Researcher: The target is HPr, the phosphocarrier protein of the Brachyspira phosphotransferase system, and the design is a 67-residue minibinder.

Target sequence: MESFKYIINNTNNIHARPLSELAKIAKDSECDVTIIKDNTSKDIKKIIGIMQLGLKVGDEVIINIKGENKLKENEAKKNILNFFKTNF

Starting binder: SEKEKLERAIEELFKRFRPDLEYLFTGPNLSEEDKEIAREILEELAEEFGVSVDEFLAVMLRVIRNN

A model of the two together, with the target as the first chain:
């Protein structure tokens, strides 16, 4: 399992189109990808899941990635972290 | 009731994301990409609440009209 923490810097892209793109990245990874804020966990493959977290600037989230093997997990981590850096 | 719980959940979601969701579900001239996103959101919400897509859509449009 791979994991990273992220502090939200920008919420302007927390809306349907960017979240749909993130969901597609997660679906294509063939990994189980969850985002955790405090005690709430949501499946990133679901557009509504991230919307329901109510993310604000300064919030810390944890992304957990569980896949078939380390190669898939590392590729998913790279792609999802890059998406977060670009959009959040 | 189950219907009231559904309406409350939709209202809370729209409180945070009204311009985005209102555009996707009532907007004119949606792109094919936006139409697909709207379908995915609708299907995800209908699944979460255990109702048909048609039933969920009717409630959601009423919430949009009333807010």
């Amino acid at each position: 399992m791979e994991s990273f923490k992220y502090i939200i810097n920008n919420t302007n892209n927390i809306h349907a189109r960017p979240l749909s793109e993130l969901a597609k990245i997660a679906k294509d990874s063939e990994c189980d990808v969850t985002i955790i804020k405090d005690n709430t966990s949501k499946d990133i493959k679901k557009i509504i899941g991230i919307m329901q977290l109510g993310l604000k600037v300064g919030d810390e989230v944890i992304i957990n990635i569980k896949g078939e093997n380390k190669l898939k997990e590392n590729e998913a981590k790279k792609n999802i972290l890059n998406f977060f850096k670009t959009n959040f | 009731s189950e219907k009231e719980k559904l309406e409350r959940a939709i209202e809370e979601l729209f409180k945070r994301f009204r311009p985005d969701l209102e555009y996707l579900f009532t907007g004119p001239n949606l792109s094919e990409e936006d139409k697909e996103i709207a379908r995915e959101i609708l299907e995800e919400l209908a699944e979460e609440f255990g109702v048909s897509v048609d039933e969920f859509l009717a409630v959601m449009l009423r919430v949009i009209r009333n807010n």

Where do they meet?

Modeller: Every structure and binding outcome here is predicted from modelled complexes rather than measured. The site is mostly helical, with nonpolar target residues A16, I47, I48 and M51 alongside the target's positively charged R17 and K46. Binder helices 1 and 2 cover it. I label target residues as such; all others are the binder's. The template is the best design so far.

Researcher: What does F17Y+E44Q do, in helices 1 and 2 respectively?

Modeller: Computed binding is about unchanged, so the template stays. Y17 keeps phenylalanine's contacts with target I14 and M51 and adds a hydrogen bond to the latter's backbone. Q44 loses the charge and the packing against target I47, but still hydrogen-bonds to the backbone of target I47 and I48. Gains and losses may cancel.

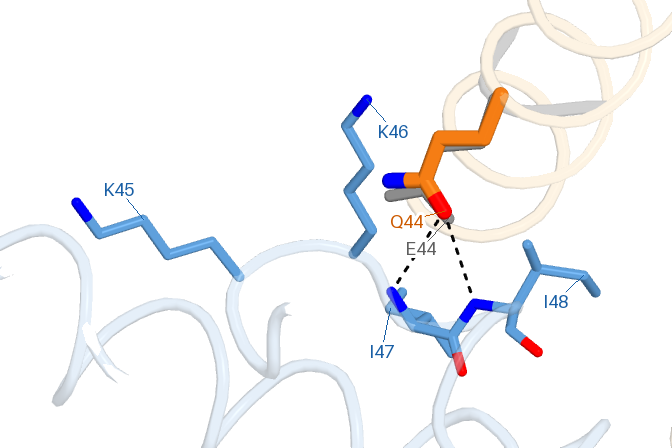
E44Q, with the old side chain gray, the new one orange, and target K45, K46, I47 and I48 blue. Only one of the repeated predictions is pictured each time, with dashes for its possible hydrogen bonds; the text counts only contacts that most of the models share.

Researcher: And I37Q, in helix 2?

Modeller: This is expected to be a much weaker binder. I37 rests against target A16, R17 and S20, whereas the variant has no reliable placement. A polar amide probably suits that patch less than a branched hydrocarbon.

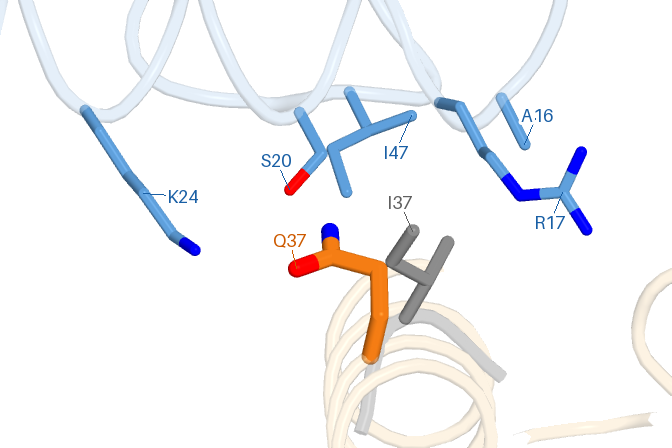
I37Q overlaid on the earlier pose, near target A16, R17 and S20.

Researcher: What about I37V+E48D, both in helix 2?

Modeller: Computed binding goes up, and both enter the template. The smaller V37 keeps target A16 and S20 but lets go of target R17. D48 trades a hydrogen bond with target Q52 for a salt bridge with target K46. New hydrogen bonds join E40 to target S20 and E44 to the backbone of target G49. F17 also gains target Q52, while R16 leaves target G54. Shorter side chains may let the helix settle better, though neither can be credited alone.

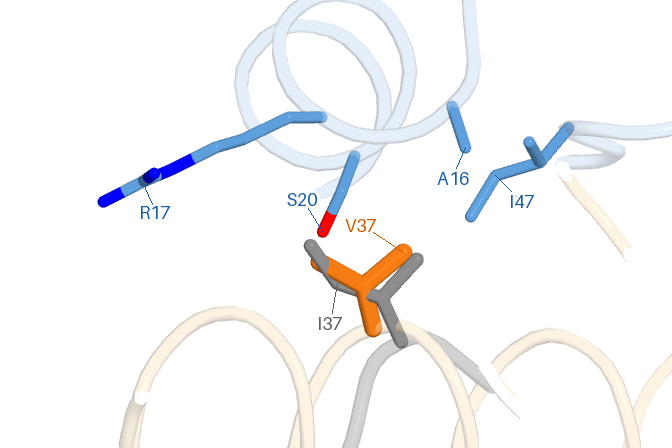
I37V beside target A16, R17, S20 and I47.

Researcher: How does L21V+I41Y fare, across helices 1 and 2?

Modeller: Computed binding drops steeply, leaving no dependable pose. L21 only grazes target I48, but I41 sits against target I47 and I48. Tyrosine may be too bulky there, although the valine could contribute.

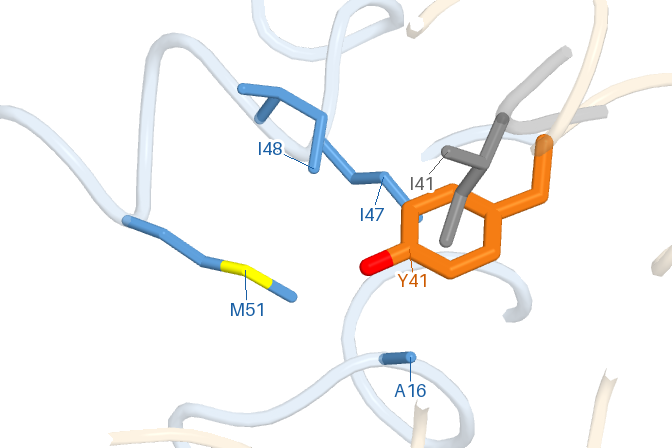
I41Y with target A16, I47, I48 and M51.

Researcher: And E44R+E47I, in helix 2?

Modeller: A far weaker binder is expected, with its position unresolved. E44 hydrogen-bonds to the backbone of target I47, I48 and G49, and E47 pairs with target K46. Arginine cannot accept hydrogen bonds as glutamate does, and isoleucine cannot form a salt bridge, so both plausibly hurt.

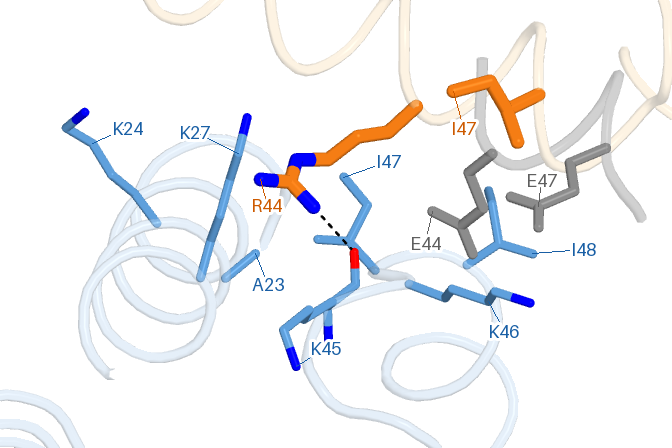
E44R+E47I near target K27, K46, I47 and I48.

Researcher: What happens with D48Q, on the same helix?

Modeller: Computed binding goes down. The salt bridge to target K46 disappears, and neutral glutamine merely brushes target I48 and Q52. Since the original glutamate lacks that bridge too, both charge and length seem to matter.

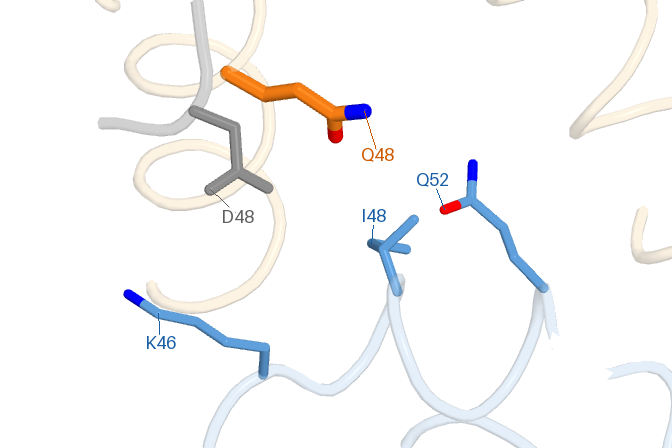
D48Q with target K46, I48 and Q52.

Researcher: And V37H?

Modeller: It is expected to bind much more weakly. Valine fits against target A16 and S20, while the histidine variant cannot be placed with confidence. Together with glutamine, this suggests that the spot prefers compact, nonpolar side chains.

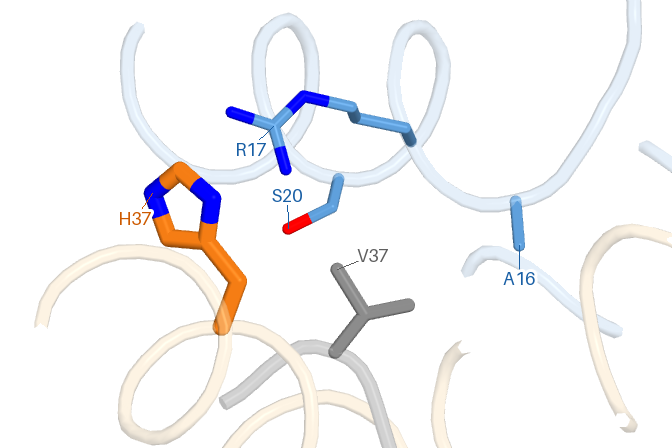
V37H beside target A16, R17 and S20.

Researcher: What does F17Y+E44Q do on the current template?

Modeller: Here computed binding falls sharply, and no clear pose emerges. F17 now lies against target M51 and Q52, and E44 has its extra bond to target G49. Perhaps this arrangement is less forgiving. A pair that is neutral in one background can be costly in another.

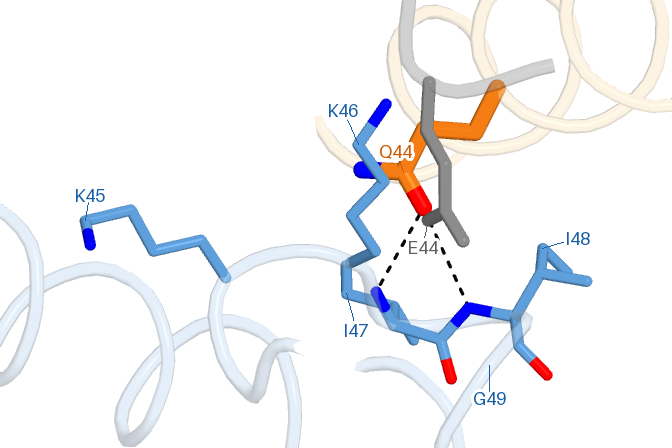
E44Q with target K46, I47, I48 and G49.

Researcher: How about L13I+E43S, in helices 1 and 2?

Modeller: This is expected to be a stronger binder, and it becomes the template. L13 hardly reaches target I48 and Q52, whereas I13, branching nearer its backbone, packs against target M51 and Q52. F17 shifts from target Q52 to target I14, D48 adds packing with target K46, and F49 meets target I48. Neither residue at 43 holds a steady contact, so I13 is the likelier cause, though the trial does not isolate it.

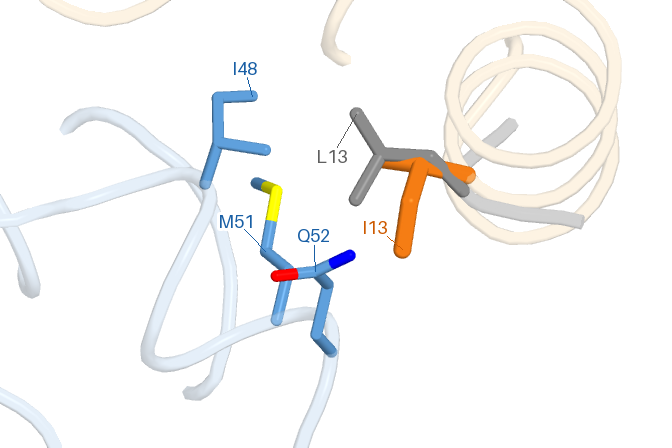
L13I near target I48, M51 and Q52, with the old binder overlaid on the new pose.

Researcher: And F17Y+E33Y, also in helices 1 and 2?

Modeller: Computed binding declines, although R16 regains target G54. Y17 touches target I14 and M51 just as phenylalanine does. Y33 still lies against target R17, but a backbone hydrogen bond replaces glutamate's salt bridge. Losing that charge pair may be the cost.

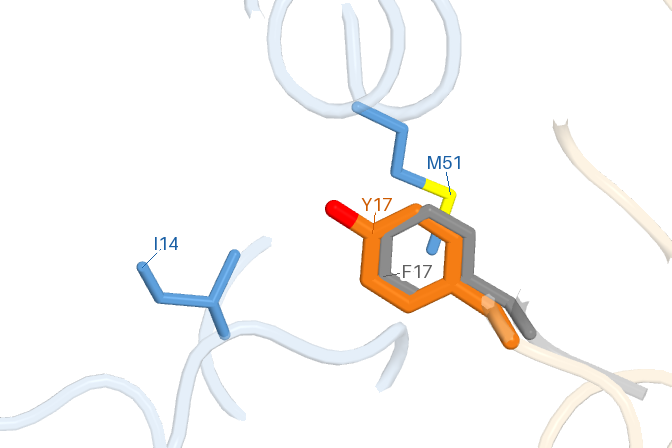
F17Y with target I14 and M51.

Researcher: What of I13Q+D20Y, both in helix 1?

Modeller: The prediction is a much weaker binder without a trustworthy pose. I13's contact with target M51 and Q52 is left to a polar residue. D20, which nestles against target H15 and A16 and bonds to the latter's backbone, becomes a large ring. Either could disrupt the fit.

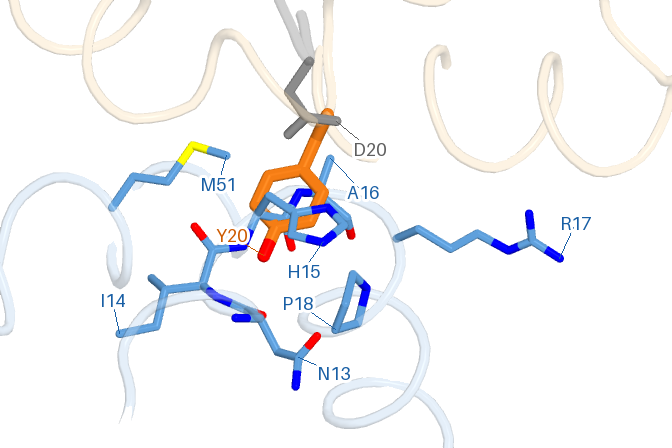
D20Y overlaid on the earlier pose, near target H15, A16 and R17.

Researcher: And D20H+E33D?

Modeller: Computed binding goes down. H20 touches target H15 and M51 but lacks the backbone bond to target A16, while D33 preserves the bridge to target R17. Helix 1 contacts rearrange: I13 loses target M51 and Q52, F17 loses target I14, and R16 and F17 engage target Q52. That points tentatively to position 20.

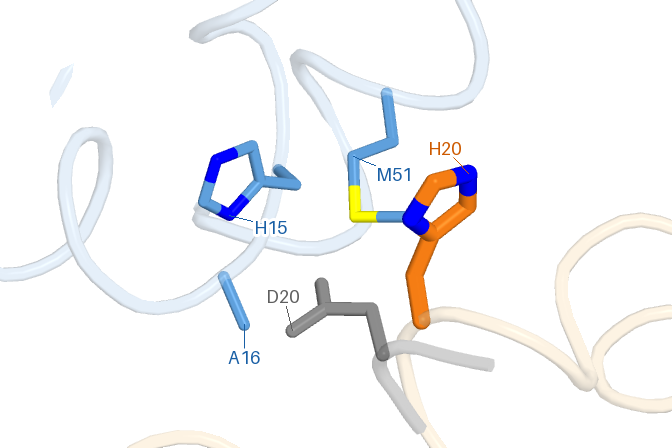
D20H beside target H15, A16 and M51.

Researcher: What does I13A do alone?

Modeller: A far weaker binder is expected. Alanine loses target M51 and Q52, F17 moves from target I14 to target I48 and Q52, and D48 parts from target K46. Isoleucine's bulk apparently helps position both helices.

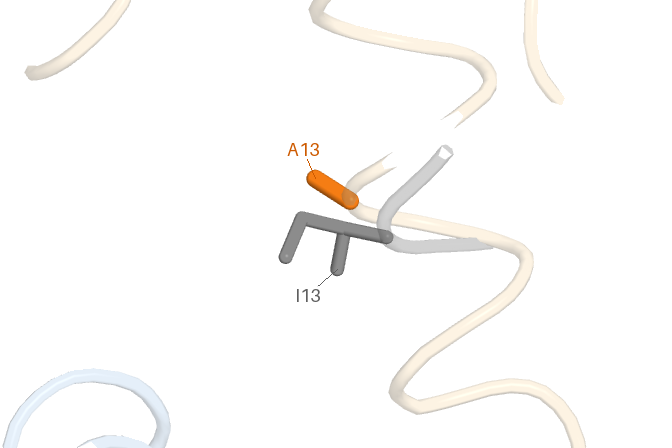
I13A, with the old binder overlaid on the new pose and no target residue close enough to draw.

Researcher: And V59I, in helix 3?

Modeller: Computed binding rises, so I59 joins the template. Neither side chain has a lasting target contact. Elsewhere L21 gains target M51, while E33 sits near the like-charged target E21. An indirect packing effect is possible, but the contacts do not clearly explain the gain.

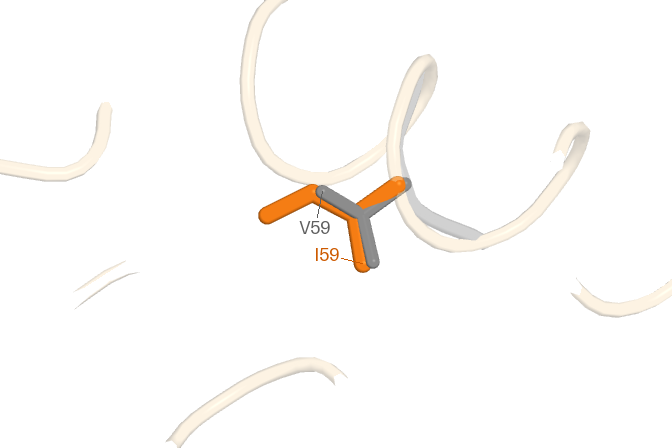
V59I, with no target residue close enough to draw.

Researcher: How does R16L+L21G fare, in helix 1?

Modeller: Computed binding goes far down, and the pose becomes uncertain. Removing R16's charge near target K56 looks helpful in principle, but glycine removes the side chain touching target M51 and may loosen the helix.

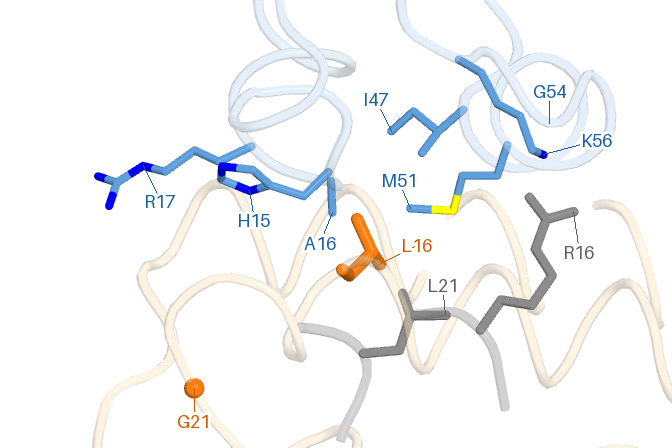
R16L+L21G overlaid on the earlier pose, near target M51, G54 and K56.

Researcher: And F17E+D34S, across helices 1 and 2?

Modeller: That is expected to be a much weaker binder, with no settled placement. Glutamate puts charge where phenylalanine meets the nonpolar target I14 and M51, and serine cannot keep D34's salt bridge to target R17. Both are plausible penalties.

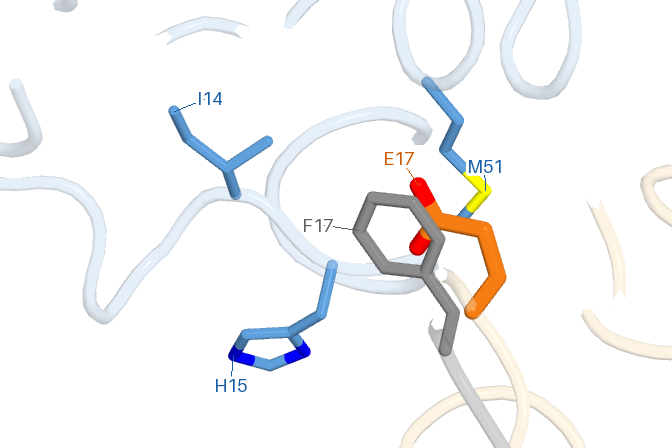
F17E overlaid on the earlier pose, near target I14, H15 and M51.

Researcher: What about R16K+E40F, on those same helices?

Modeller: Computed binding falls a long way. K16 makes no steady contact where arginine approaches target K56. F40 lies against target K24 and I47, giving up E40's hydrogen bond to target S20 and salt bridge to target K27. I13 also loses its contacts. New packing, including L45 against target I48, seems not to compensate.

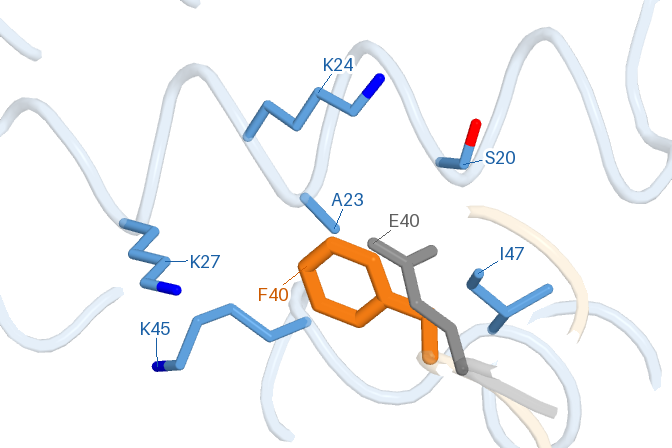
E40F with target S20, K24, K27 and I47.

Researcher: And D20P+A58E, in helices 1 and 3?

Modeller: Much weaker binding is predicted. Proline loses D20's hold on target H15 and A16, and I13 disengages as R16 and F17 pick up target Q52. Position 58 has no steady contact either way, making proline, which also distorts helices, the likelier cause.

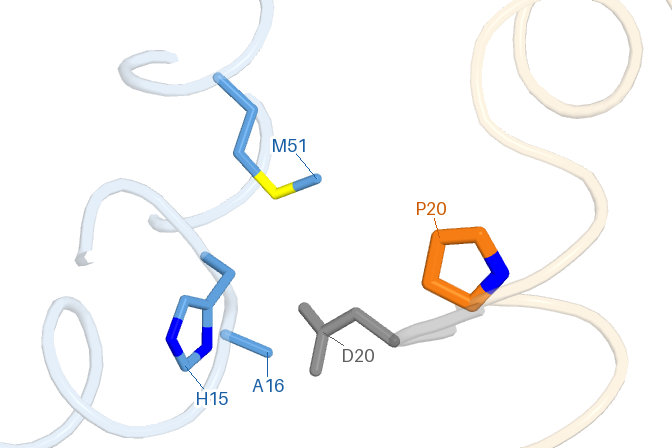
D20P beside target H15, A16 and M51.

Researcher: What does I13L+E44Y do?

Modeller: Computed binding drops heavily, with no convincing pose. I13, now touching target I48, M51 and Q52, reverts to the leucine that makes little contact in earlier templates. Tyrosine probably cannot reproduce E44's bonds to the backbone of target I47, I48 and G49.

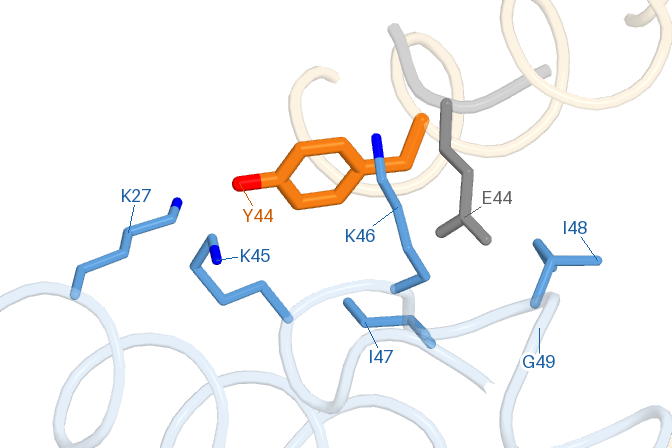
E44Y overlaid on the earlier pose, near target K46, I47, I48 and G49.

Researcher: Which design is best overall?

Modeller: The template carrying L13I+I37V+E43S+E48D+V59I. It is expected to be a far stronger binder than the start, and its interface is confidently predicted.

Its sequence: SEKEKLERAIEEIFKRFRPDLEYLFTGPNLSEEDKEVAREILSELAEDFGVSVDEFLAIMLRVIRNN

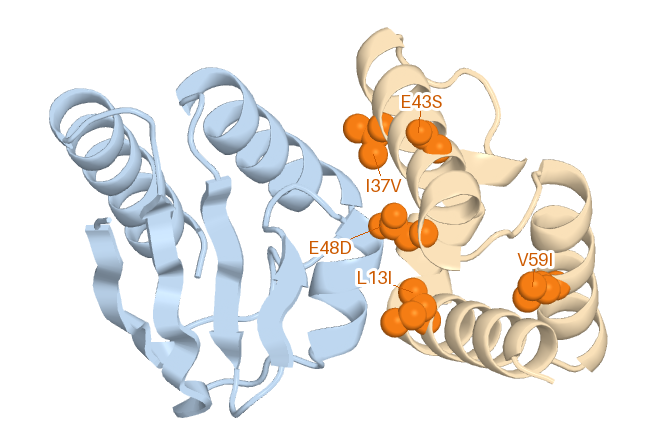
The final complex, with the target pale blue, the binder pale orange, and side chains that differ from the start as orange spheres.

Researcher: What does this target want from a binder?

Modeller: The predictions favor a nonpolar core edged with acids. I13, F17 and L21 gather around target M51, I41 and F49 cover target I48, and compact V37 fits against target A16 and S20. The carboxylates of D20 and E44 suit the backbone at target A16 and target I47 to G49. Other acids meet positive charges: E33 and D34 pair with target R17, E40 with target K27, and E47 and D48 with target K46. Away from the interface, isoleucine is preferred to valine at 59.

Single substitutions argue against alanine at 13, glutamine or histidine at 37, and glutamine at 48. Paired ones suggest, less directly, avoiding charge at 17, tyrosine at 41, proline at 20, glycine at 21, and bulky or positive replacements for the interface acids.